# Design review: a nanobody against a KilA-N domain protein

The target is a KilA-N DNA-binding domain-containing protein from unclassified Candidatus Omnitrophota; the sequence may represent a single domain. Its site combines loops and strands with charged and hydrophobic helix residues.

Target sequence: MKNRIPQERGKPRTYVIRGQEVMLDRDLAKFYGVSLGVFNTRINRHIDRFPADFMFQLTEEELEYLKRWEPALNKLKFNEKPCVFAEAGLLMLSSILKSKKAVQVSIGIIRVLFKTHK

Starting nanobody (VHH): EVQLVESGGGQVETGGSLRLSCQASGSISRLRSMAWFRQRPGKEREFVATIYSSSGYTTYGSSVKGRFTISRDNAKSTVYLQMNSLKPEDTAVYYCYAEDYYSDSWGQGTQVTVSS

Co-folded model of the target and the binder:
């Protein structure tokens, strides 16, 4: 995942934050077809599976940086506590989302990561 | 909430080195991560380096990778930033940052000035 270039179909967008390729929580929630509230409830229930190198909350400056890249994020406010997921966090995420759609999405994400990671 | 106090800033010539320290008020091994950010004149704060508590893994911003090293001493509750091969564009206020699961904390910053 070496992309700041948005990829719409089949893949959530990736960004580089703190030297890591990451995906934004609300993009992942959308991709899985669930509300951000449901997504975050699942994450919080399993928070011990997400150390900081798997998932972290953006600083205010990091959020403002992303907004310059992606105008669709202009409505996102820092007090909504946006989080991003690094490669290991995406793999862990697949273990807590169990629906048929979520499994297919998780397989797709894992394939993207393996293709770019090799 | 953890309190963070940076020290070690100062003036140094291009090509020189400095070591920054960040003393935390409590155990840093229980935090999710500690990091350094910096704010260059007229710019927003930007990422410099992170060390993750559980793995010890480190990451760096592209402009400092290979020149800066983040490290920690859990017994002293201290995180360090060794800055080598300094450039004028490294001139900034350097901030220590700590993250827990539900909160974060910033230090008050220490000035680093690299003269040409």
């Amino acid at each position: 995942m070496k992309n700041r270039i948005p990829q719409e179909r089949g893949k959530p967008r990736t960004y580089v934050i703190r030297g890591q390729e990451v995906m934004l929580d609300r993009d992942l929630a959308k991709f899985y077809g669930v509300s951000l509230g449901v997504f975050n409830t699942r994450i919080n229930r399993h928070i011990d599976r997400f150390p900081a190198d798997f998932m972290f909350q953006l600083t205010e400056e990091e959020l403002e940086y992303l907004k310059r890249w992606e105008p669709a994020l202009n409505k996102l406010k820092f007090n909504e506590k946006p989080c991003v997921f690094a490669e290991a966090g995406l793999l862990m995420l697949s273990s807590i989302l169990k629906s048929k759609k979520a499994v297919q999405v998780s397989i797709g994400i894992i394939r993207v990561l393996f293709k770019t990671h090799k | 909430e953890v309190q963070l106090v940076e020290s070690g800033g100062g003036q140094v010539e291009t090509g020189g080195s400095l070591r920054l320290s960040c003393q935390a008020s409590g155990s840093i091994s229980r935090l999710r991560s500690m990091a350094w950010f910096r704010q260059r004149p007229g710019k927003e704060r930007e990422f410099v380096a992170t060390i993750y508590s559980s793995s010890g893994y480190t990451t760096y911003g592209s402009s400092v990778k290979g020149r800066f090293t983040i490290s920690r001493d859990n017994a002293k509750s201290t995180v360090y930033l060794q800055m080598n091969s300094l450039k004028p564009e490294d001139t900034a206020v350097y901030y220590c940052y700590a993250e827990d699961y539900y909160s974060d904390s910033w230090g008050q910053g220490t000035q680093v000035t690299v003269s040409s």

Numbering is sequential along each chain, without an antibody scheme. All structures and binding effects are computed estimates that only experiments could confirm.

In the starting model, binder Arg32 in CDR1 hydrogen-bonds to the backbone of target Phe50, Pro51 and Met55. In CDR2, binder Tyr52, Ser55 and Thr59 hydrogen-bond to target Gln20, Asp53 and the Arg18 backbone, respectively. In CDR3, binder Glu99 forms a salt bridge with target Arg18, and binder Tyr101 rests against target Ile47. The framework adds aromatic packing and further salt bridges.

Each mutant is compared with the parent sequence, the best design up to that point.

## 1. Arg32Pro + Ser55Arg

The modelled interface after Arg32Pro + Ser55Arg is plausibly far less stable, with no reliable pose. Proline cannot donate the hydrogen bonds that binder Arg32 gives the target backbone, a likely cause, although the serine bonded to target Asp53 is also replaced.

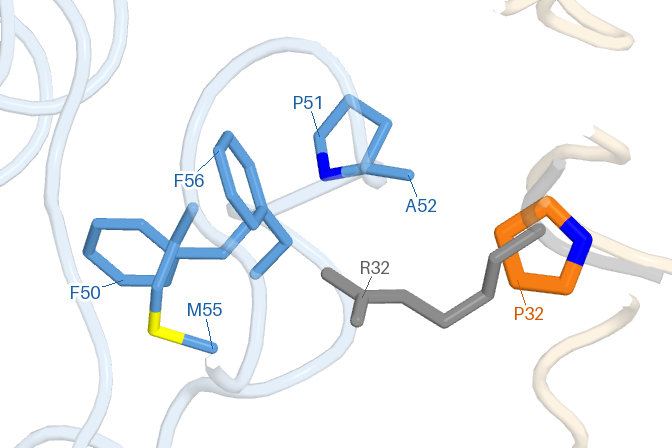
Arg32Pro is overlaid on the parent pose near target Phe50, Pro51 and Met55, with the old side chain gray, the new one orange and target residues blue. In every panel, a dashed line is a polar contact in that particular model; a bond that most other predictions lack is treated as absent in the text.

## 2. Thr50Asn + Tyr57Gly

The predicted affinity conferred by Thr50Asn + Tyr57Gly falls far below that of the parent sequence. The original residues only graze target Arg18 and Gln20, so their contacts do not explain why the mutant cannot be placed reliably.

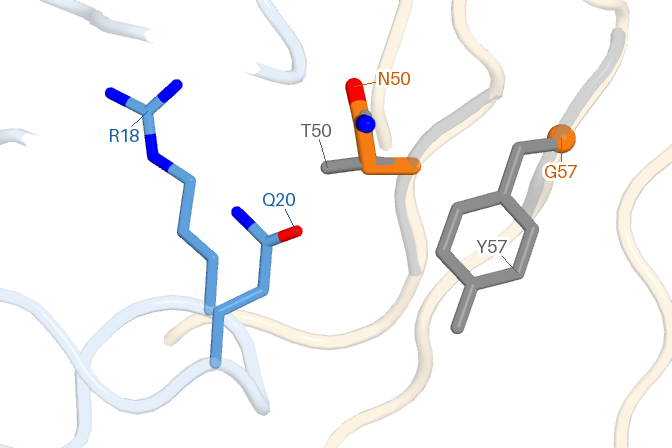
Thr50Asn + Tyr57Gly is overlaid on the parent pose beside target Arg18 and Gln20.

## 3. Ser54Gly + Tyr101Gln

Incorporating Ser54Gly + Tyr101Gln is expected to reduce affinity sharply, and no convincing complex emerges. Polar glutamine may cover target Ile47 less well than an aromatic ring, while glycine may loosen CDR2.

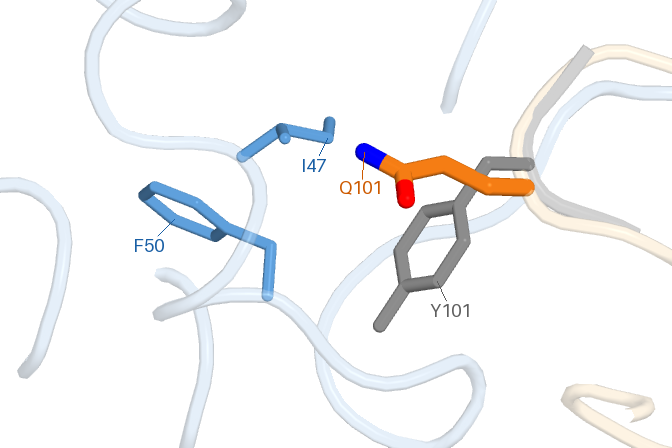
Tyr101Gln is overlaid on the parent pose near target Ile47 and Phe50.

## 4. Thr50Val + Tyr52Trp

With Thr50Val + Tyr52Trp, the modelled interaction is severely undermined and its geometry uncertain. Binder Thr50 makes little contact, but Tyr52 bonds to target Gln20 and lies against target Ala52 and Asp53. Bulkier tryptophan, lacking the hydroxyl, may not fit there.

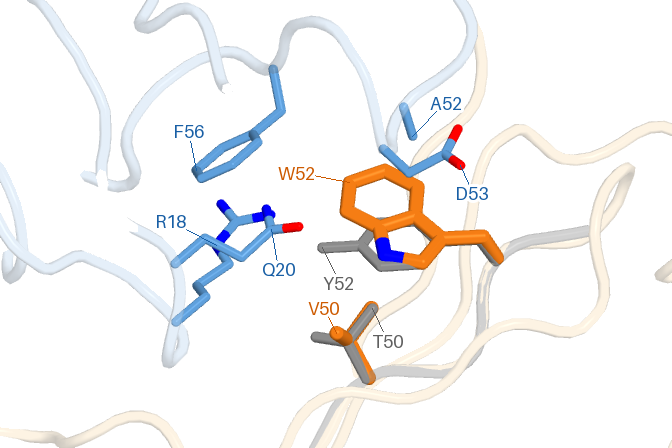
Thr50Val + Tyr52Trp is overlaid on the parent pose among target Arg18, Gln20, Ala52 and Asp53.

## 5. Tyr101Phe + Asp104Asn

The binder receives Tyr101Phe + Asp104Asn, and the predicted outcome is an improvement. Phenylalanine keeps the contact with target Ile47, suggesting that the hydroxyl is dispensable. Binder Asn104 brushes target Gln57 and Phe78, where aspartate has no steady contact.

Binder Glu99 also gains packing against target Phe56, and binder Tyr102 a backbone hydrogen bond to target Lys81. Removing the hydroxyl, the charge or both may help CDR3 settle. This mutant becomes the parent sequence.

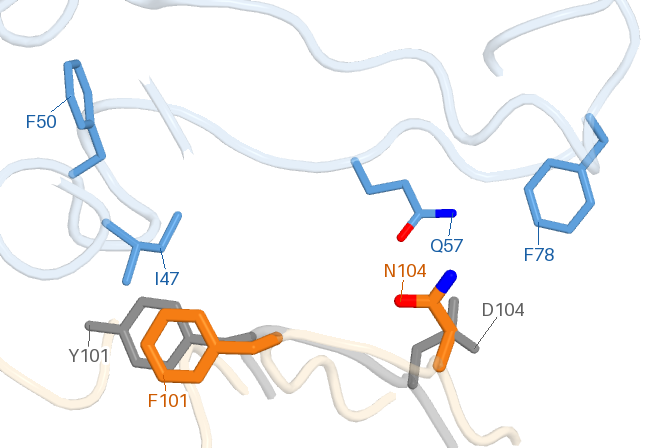
Tyr101Phe + Asp104Asn is shown with target Ile47, Phe50, Gln57 and Phe78.

## 6. Arg30Ser + Tyr57Gly

Arg30Ser + Tyr57Gly is predicted to weaken binding greatly, leaving no dependable pose. Neither original residue touches the target steadily in the parent sequence, so contacts offer no explanation.

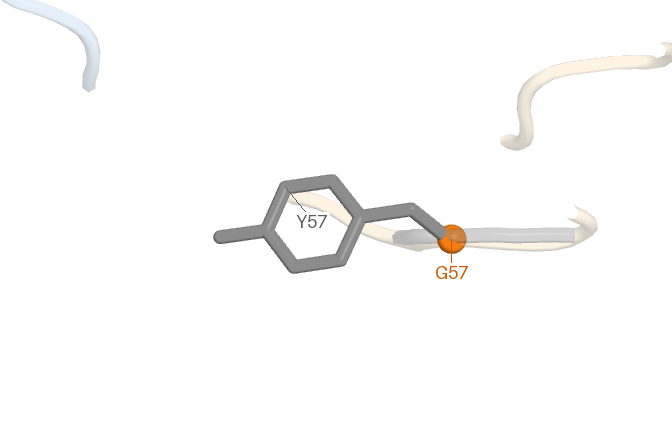
Tyr57Gly is overlaid on the parent pose, with no target residue close enough to draw.

## 7. Ser54Asn + Tyr102Asp

The computed interface after Ser54Asn + Tyr102Asp is plausibly much less stable, and its arrangement is unresolved. Binder Ser54 only skims target Pro51 and Asp53. Binder Tyr102 reaches target Lys81 through a backbone bond, so aspartate might act indirectly by reshaping CDR3.

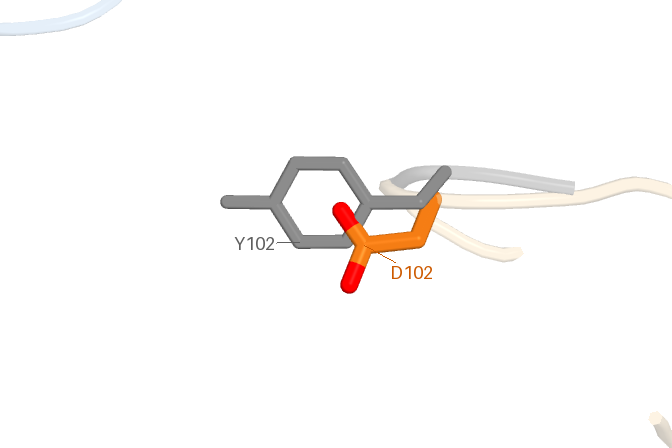
Tyr102Asp is overlaid on the parent pose, with no target residue in drawing range.

## 8. Thr50Ser + Thr59Ile

The predicted affinity with Thr50Ser + Thr59Ile trails that of the parent sequence. Isoleucine still meets target Gln20 but lacks a hydroxyl, and the bond to the target Arg18 backbone disappears. That arginine also loses its light contact with binder position 50 and its salt bridge with binder Glu99, which may compound the cost.

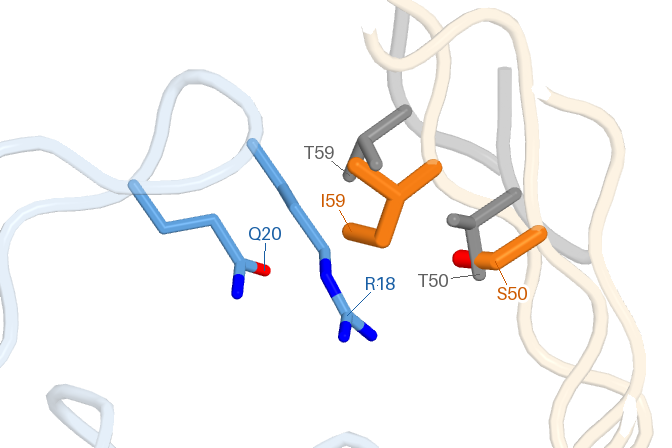
Thr50Ser + Thr59Ile is shown with target Arg18 and Gln20.

## 9. Thr59Val + Tyr102Asp

Incorporating Thr59Val + Tyr102Asp is expected to reduce affinity. Valine resembles threonine in shape but cannot hydrogen-bond to the target Arg18 backbone. At binder position 102, the backbone bond to target Lys81 fades to a marginal contact. Either loss could matter.

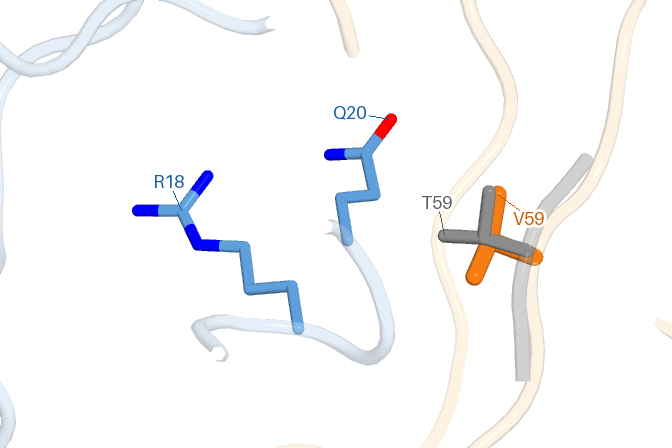
Thr59Val is shown beside target Arg18 and Gln20.

## 10. Thr50Pro + Phe101Leu

With Thr50Pro + Phe101Leu, the computed interaction is undermined. Leucine still covers target Ile47, but proline loses threonine's faint contact with target Arg18. The bonds from binder Tyr52 to target Gln20, and from binder Thr59 and Glu99 to target Arg18, also vanish, perhaps because proline distorts the base of CDR2.

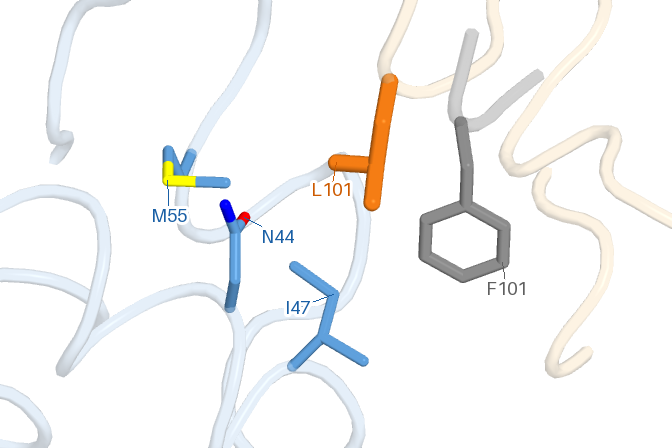
Phe101Leu is shown with target Asn44, Ile47 and Met55.

## 11. Tyr52His + Ser55Tyr

The mutations are Tyr52His + Ser55Tyr, and predicted binding declines. Histidine stays against target Ala52 and Asp53 but trades the Gln20 hydrogen bond for one to the Asp53 backbone. Binder Tyr55 leans on target Pro51, whereas serine grazes Asp53. These gains apparently fall short, as binder Thr59 and Glu99 also lose their bonds to target Arg18.

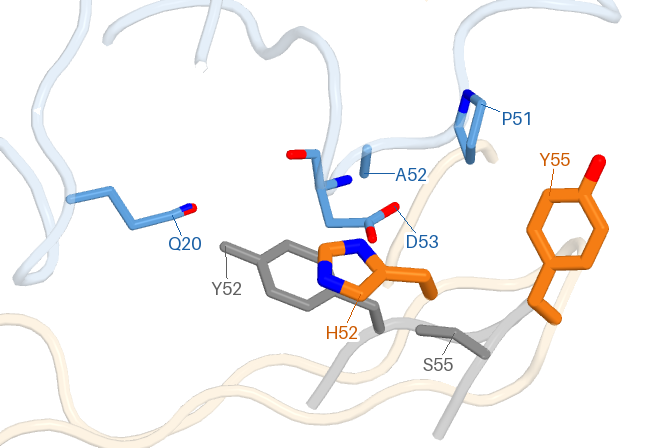
Tyr52His + Ser55Tyr is shown with target Gln20, Pro51, Ala52 and Asp53.

## 12. Ser55Thr + Tyr97Ile

Ser55Thr + Tyr97Ile is predicted to weaken binding greatly, with no trustworthy placement. Binder Ser55 makes little contact here, while Tyr97 is among the aromatics surrounding target Thr59. Isoleucine may leave a gap in that group.

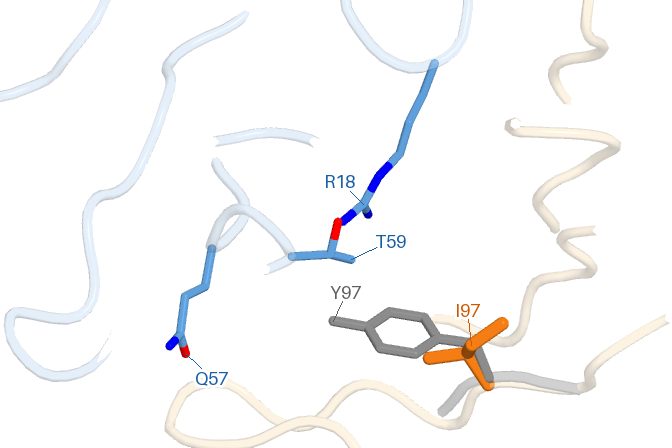
Tyr97Ile is overlaid on the parent pose near target Arg18, Gln57 and Thr59.

## 13. Tyr52Ala + Glu99Met

The modelled interface after Tyr52Ala + Glu99Met is plausibly far less stable, and no clear pose remains. Alanine removes the ring and hydroxyl that engage target Ala52, Asp53 and Gln20. Methionine removes the charge facing target Arg18. Both probably contribute, though their effects cannot be separated.

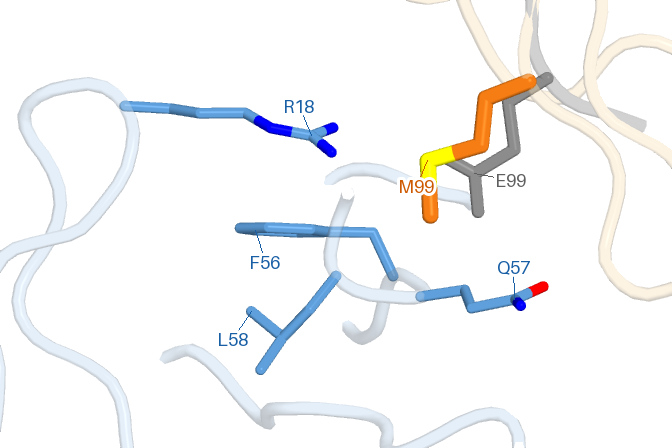
Glu99Met is overlaid on the parent pose near target Arg18, Phe56 and Gln57.

## 14. Ser33Thr + Tyr102Gln

The affinity computed for Ser33Thr + Tyr102Gln trails that of the parent sequence. Threonine keeps a faint contact with target Ala52 and adds one with Arg18. Binder position 102 loses its backbone bond to target Lys81, and binder Glu99 its packing against target Phe56, suggesting a shift in CDR3.

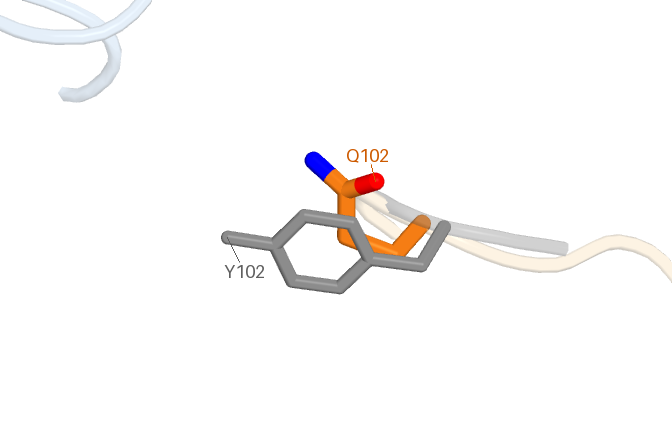
Tyr102Gln is shown, with no target residue near enough to draw.

## 15. Arg32Tyr + Ser55Leu

Incorporating Arg32Tyr + Ser55Leu is expected to reduce affinity steeply, leaving the binding mode undefined. Tyrosine probably cannot reproduce arginine's reach to the backbone of target Phe50 and Met55. Leucine would also put a nonpolar group near target Asp53.

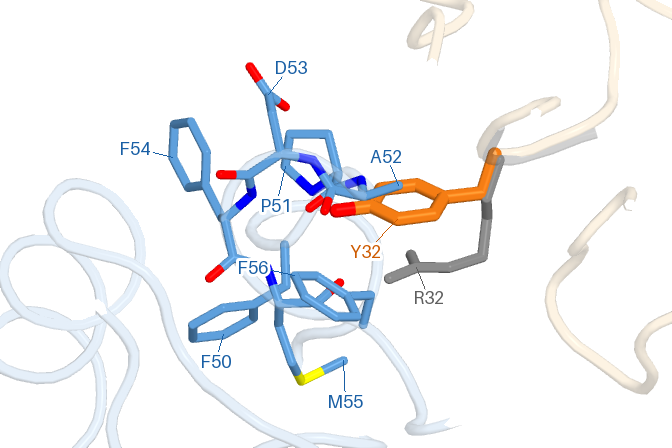
Arg32Tyr is overlaid on the parent pose near target Phe50, Ala52 and Met55.

## 16. Phe101Tyr + Asn104Glu

With Phe101Tyr + Asn104Glu, the predicted interaction is badly undermined, and no reliable complex forms. Tyrosine already fits against target Ile47 in the starting design, so suspicion falls on glutamate, which restores a negative charge on a longer side chain near target Gln57 and Phe78.

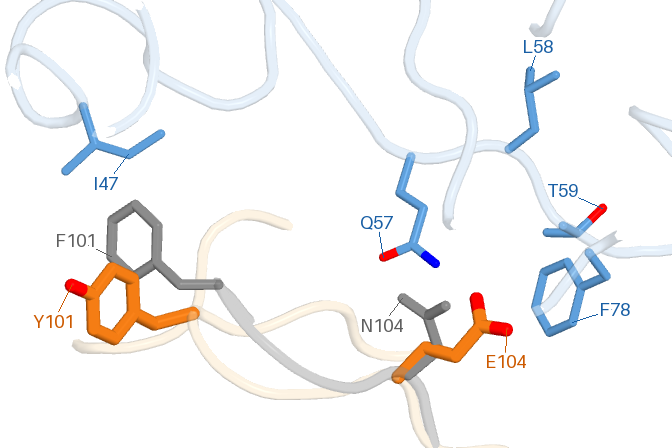
Phe101Tyr + Asn104Glu is overlaid on the parent pose near target Ile47, Gln57 and Phe78.

## 17. Ser54Thr + Phe101Leu

The binder receives Ser54Thr + Phe101Leu, and the predicted outcome is a large decline with an uncertain pose. Leucine can reach target Ile47, as mutant 10 shows, so branched threonine may be crowding target Pro51 and Asp53. The contacts do not settle the cause.

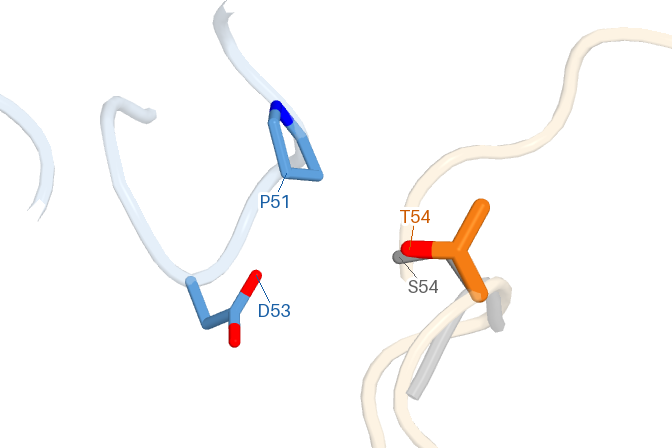
Ser54Thr is shown with target Pro51 and Asp53.

## 18. Tyr57Gly + Asp100Gly

Tyr57Gly + Asp100Gly is predicted to strengthen binding, and both mutations are kept. Neither position steadily contacts the target before or after. Binder Asn104 gains a hydrogen bond to target Gln57, while binder Thr59 and Tyr102 lose theirs to target Arg18 and Lys81.

Since Tyr57Gly also appears in the much poorer mutants 2 and 6, its partner or background seems to matter. Asp100Gly might let CDR3 adjust by adding flexibility and removing charge, but no mutant isolates it.

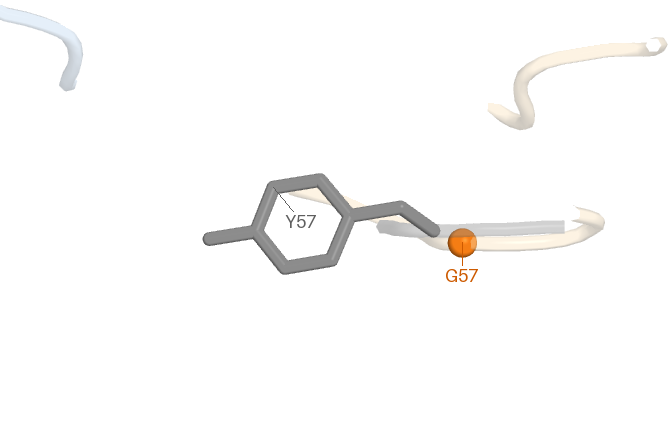
Tyr57Gly is shown, with no target residue close enough to draw.

## What the predictions favor

The best design carries Tyr57Gly + Asp100Gly + Tyr101Phe + Asp104Asn. Its predicted binding is far better than that of the starting design, with moderate confidence in the interface.

Final sequence: EVQLVESGGGQVETGGSLRLSCQASGSISRLRSMAWFRQRPGKEREFVATIYSSSGGTTYGSSVKGRFTISRDNAKSTVYLQMNSLKPEDTAVYYCYAEGFYSNSWGQGTQVTVSS

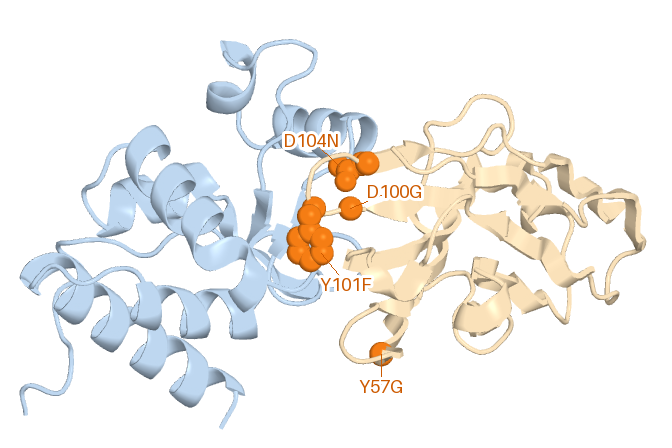
The final complex shows the target in pale blue, the binder in pale orange and side chains that differ from the start as orange spheres.

The predictions favor arginine at binder position 32 to bond to the backbone of target Phe50 and Met55, and tyrosine at binder position 52 to engage target Gln20, Ala52 and Asp53. In CDR3, they favor a hydrophobic ring at 101 against target Ile47 and a neutral amide at 104 for target Gln57. Binder Glu99 lies against target Phe56 and bonds to the Gln57 backbone, although its earlier salt bridge is not among the final contacts.

Binder aromatics Phe37, Tyr97 and Trp106 surround target Thr59, and binder Phe47 meets target Arg18. Binder Glu44 and Arg45 pair with target Arg68 and Glu61, respectively. The framework residues are never mutated, so the case for keeping them rests on modelled contacts alone.

The predictions disfavor replacing binder Arg32, Tyr52, Tyr97 or Glu99, and adding acidic residues at 102 or 104. Every mutant altering binder Thr50, Ser54, Ser55, Thr59 or Tyr102 also fares worse, though paired mutations make individual blame uncertain. Both predicted gains preserve the main contacts while removing a CDR3 aspartate that has no steady target partner.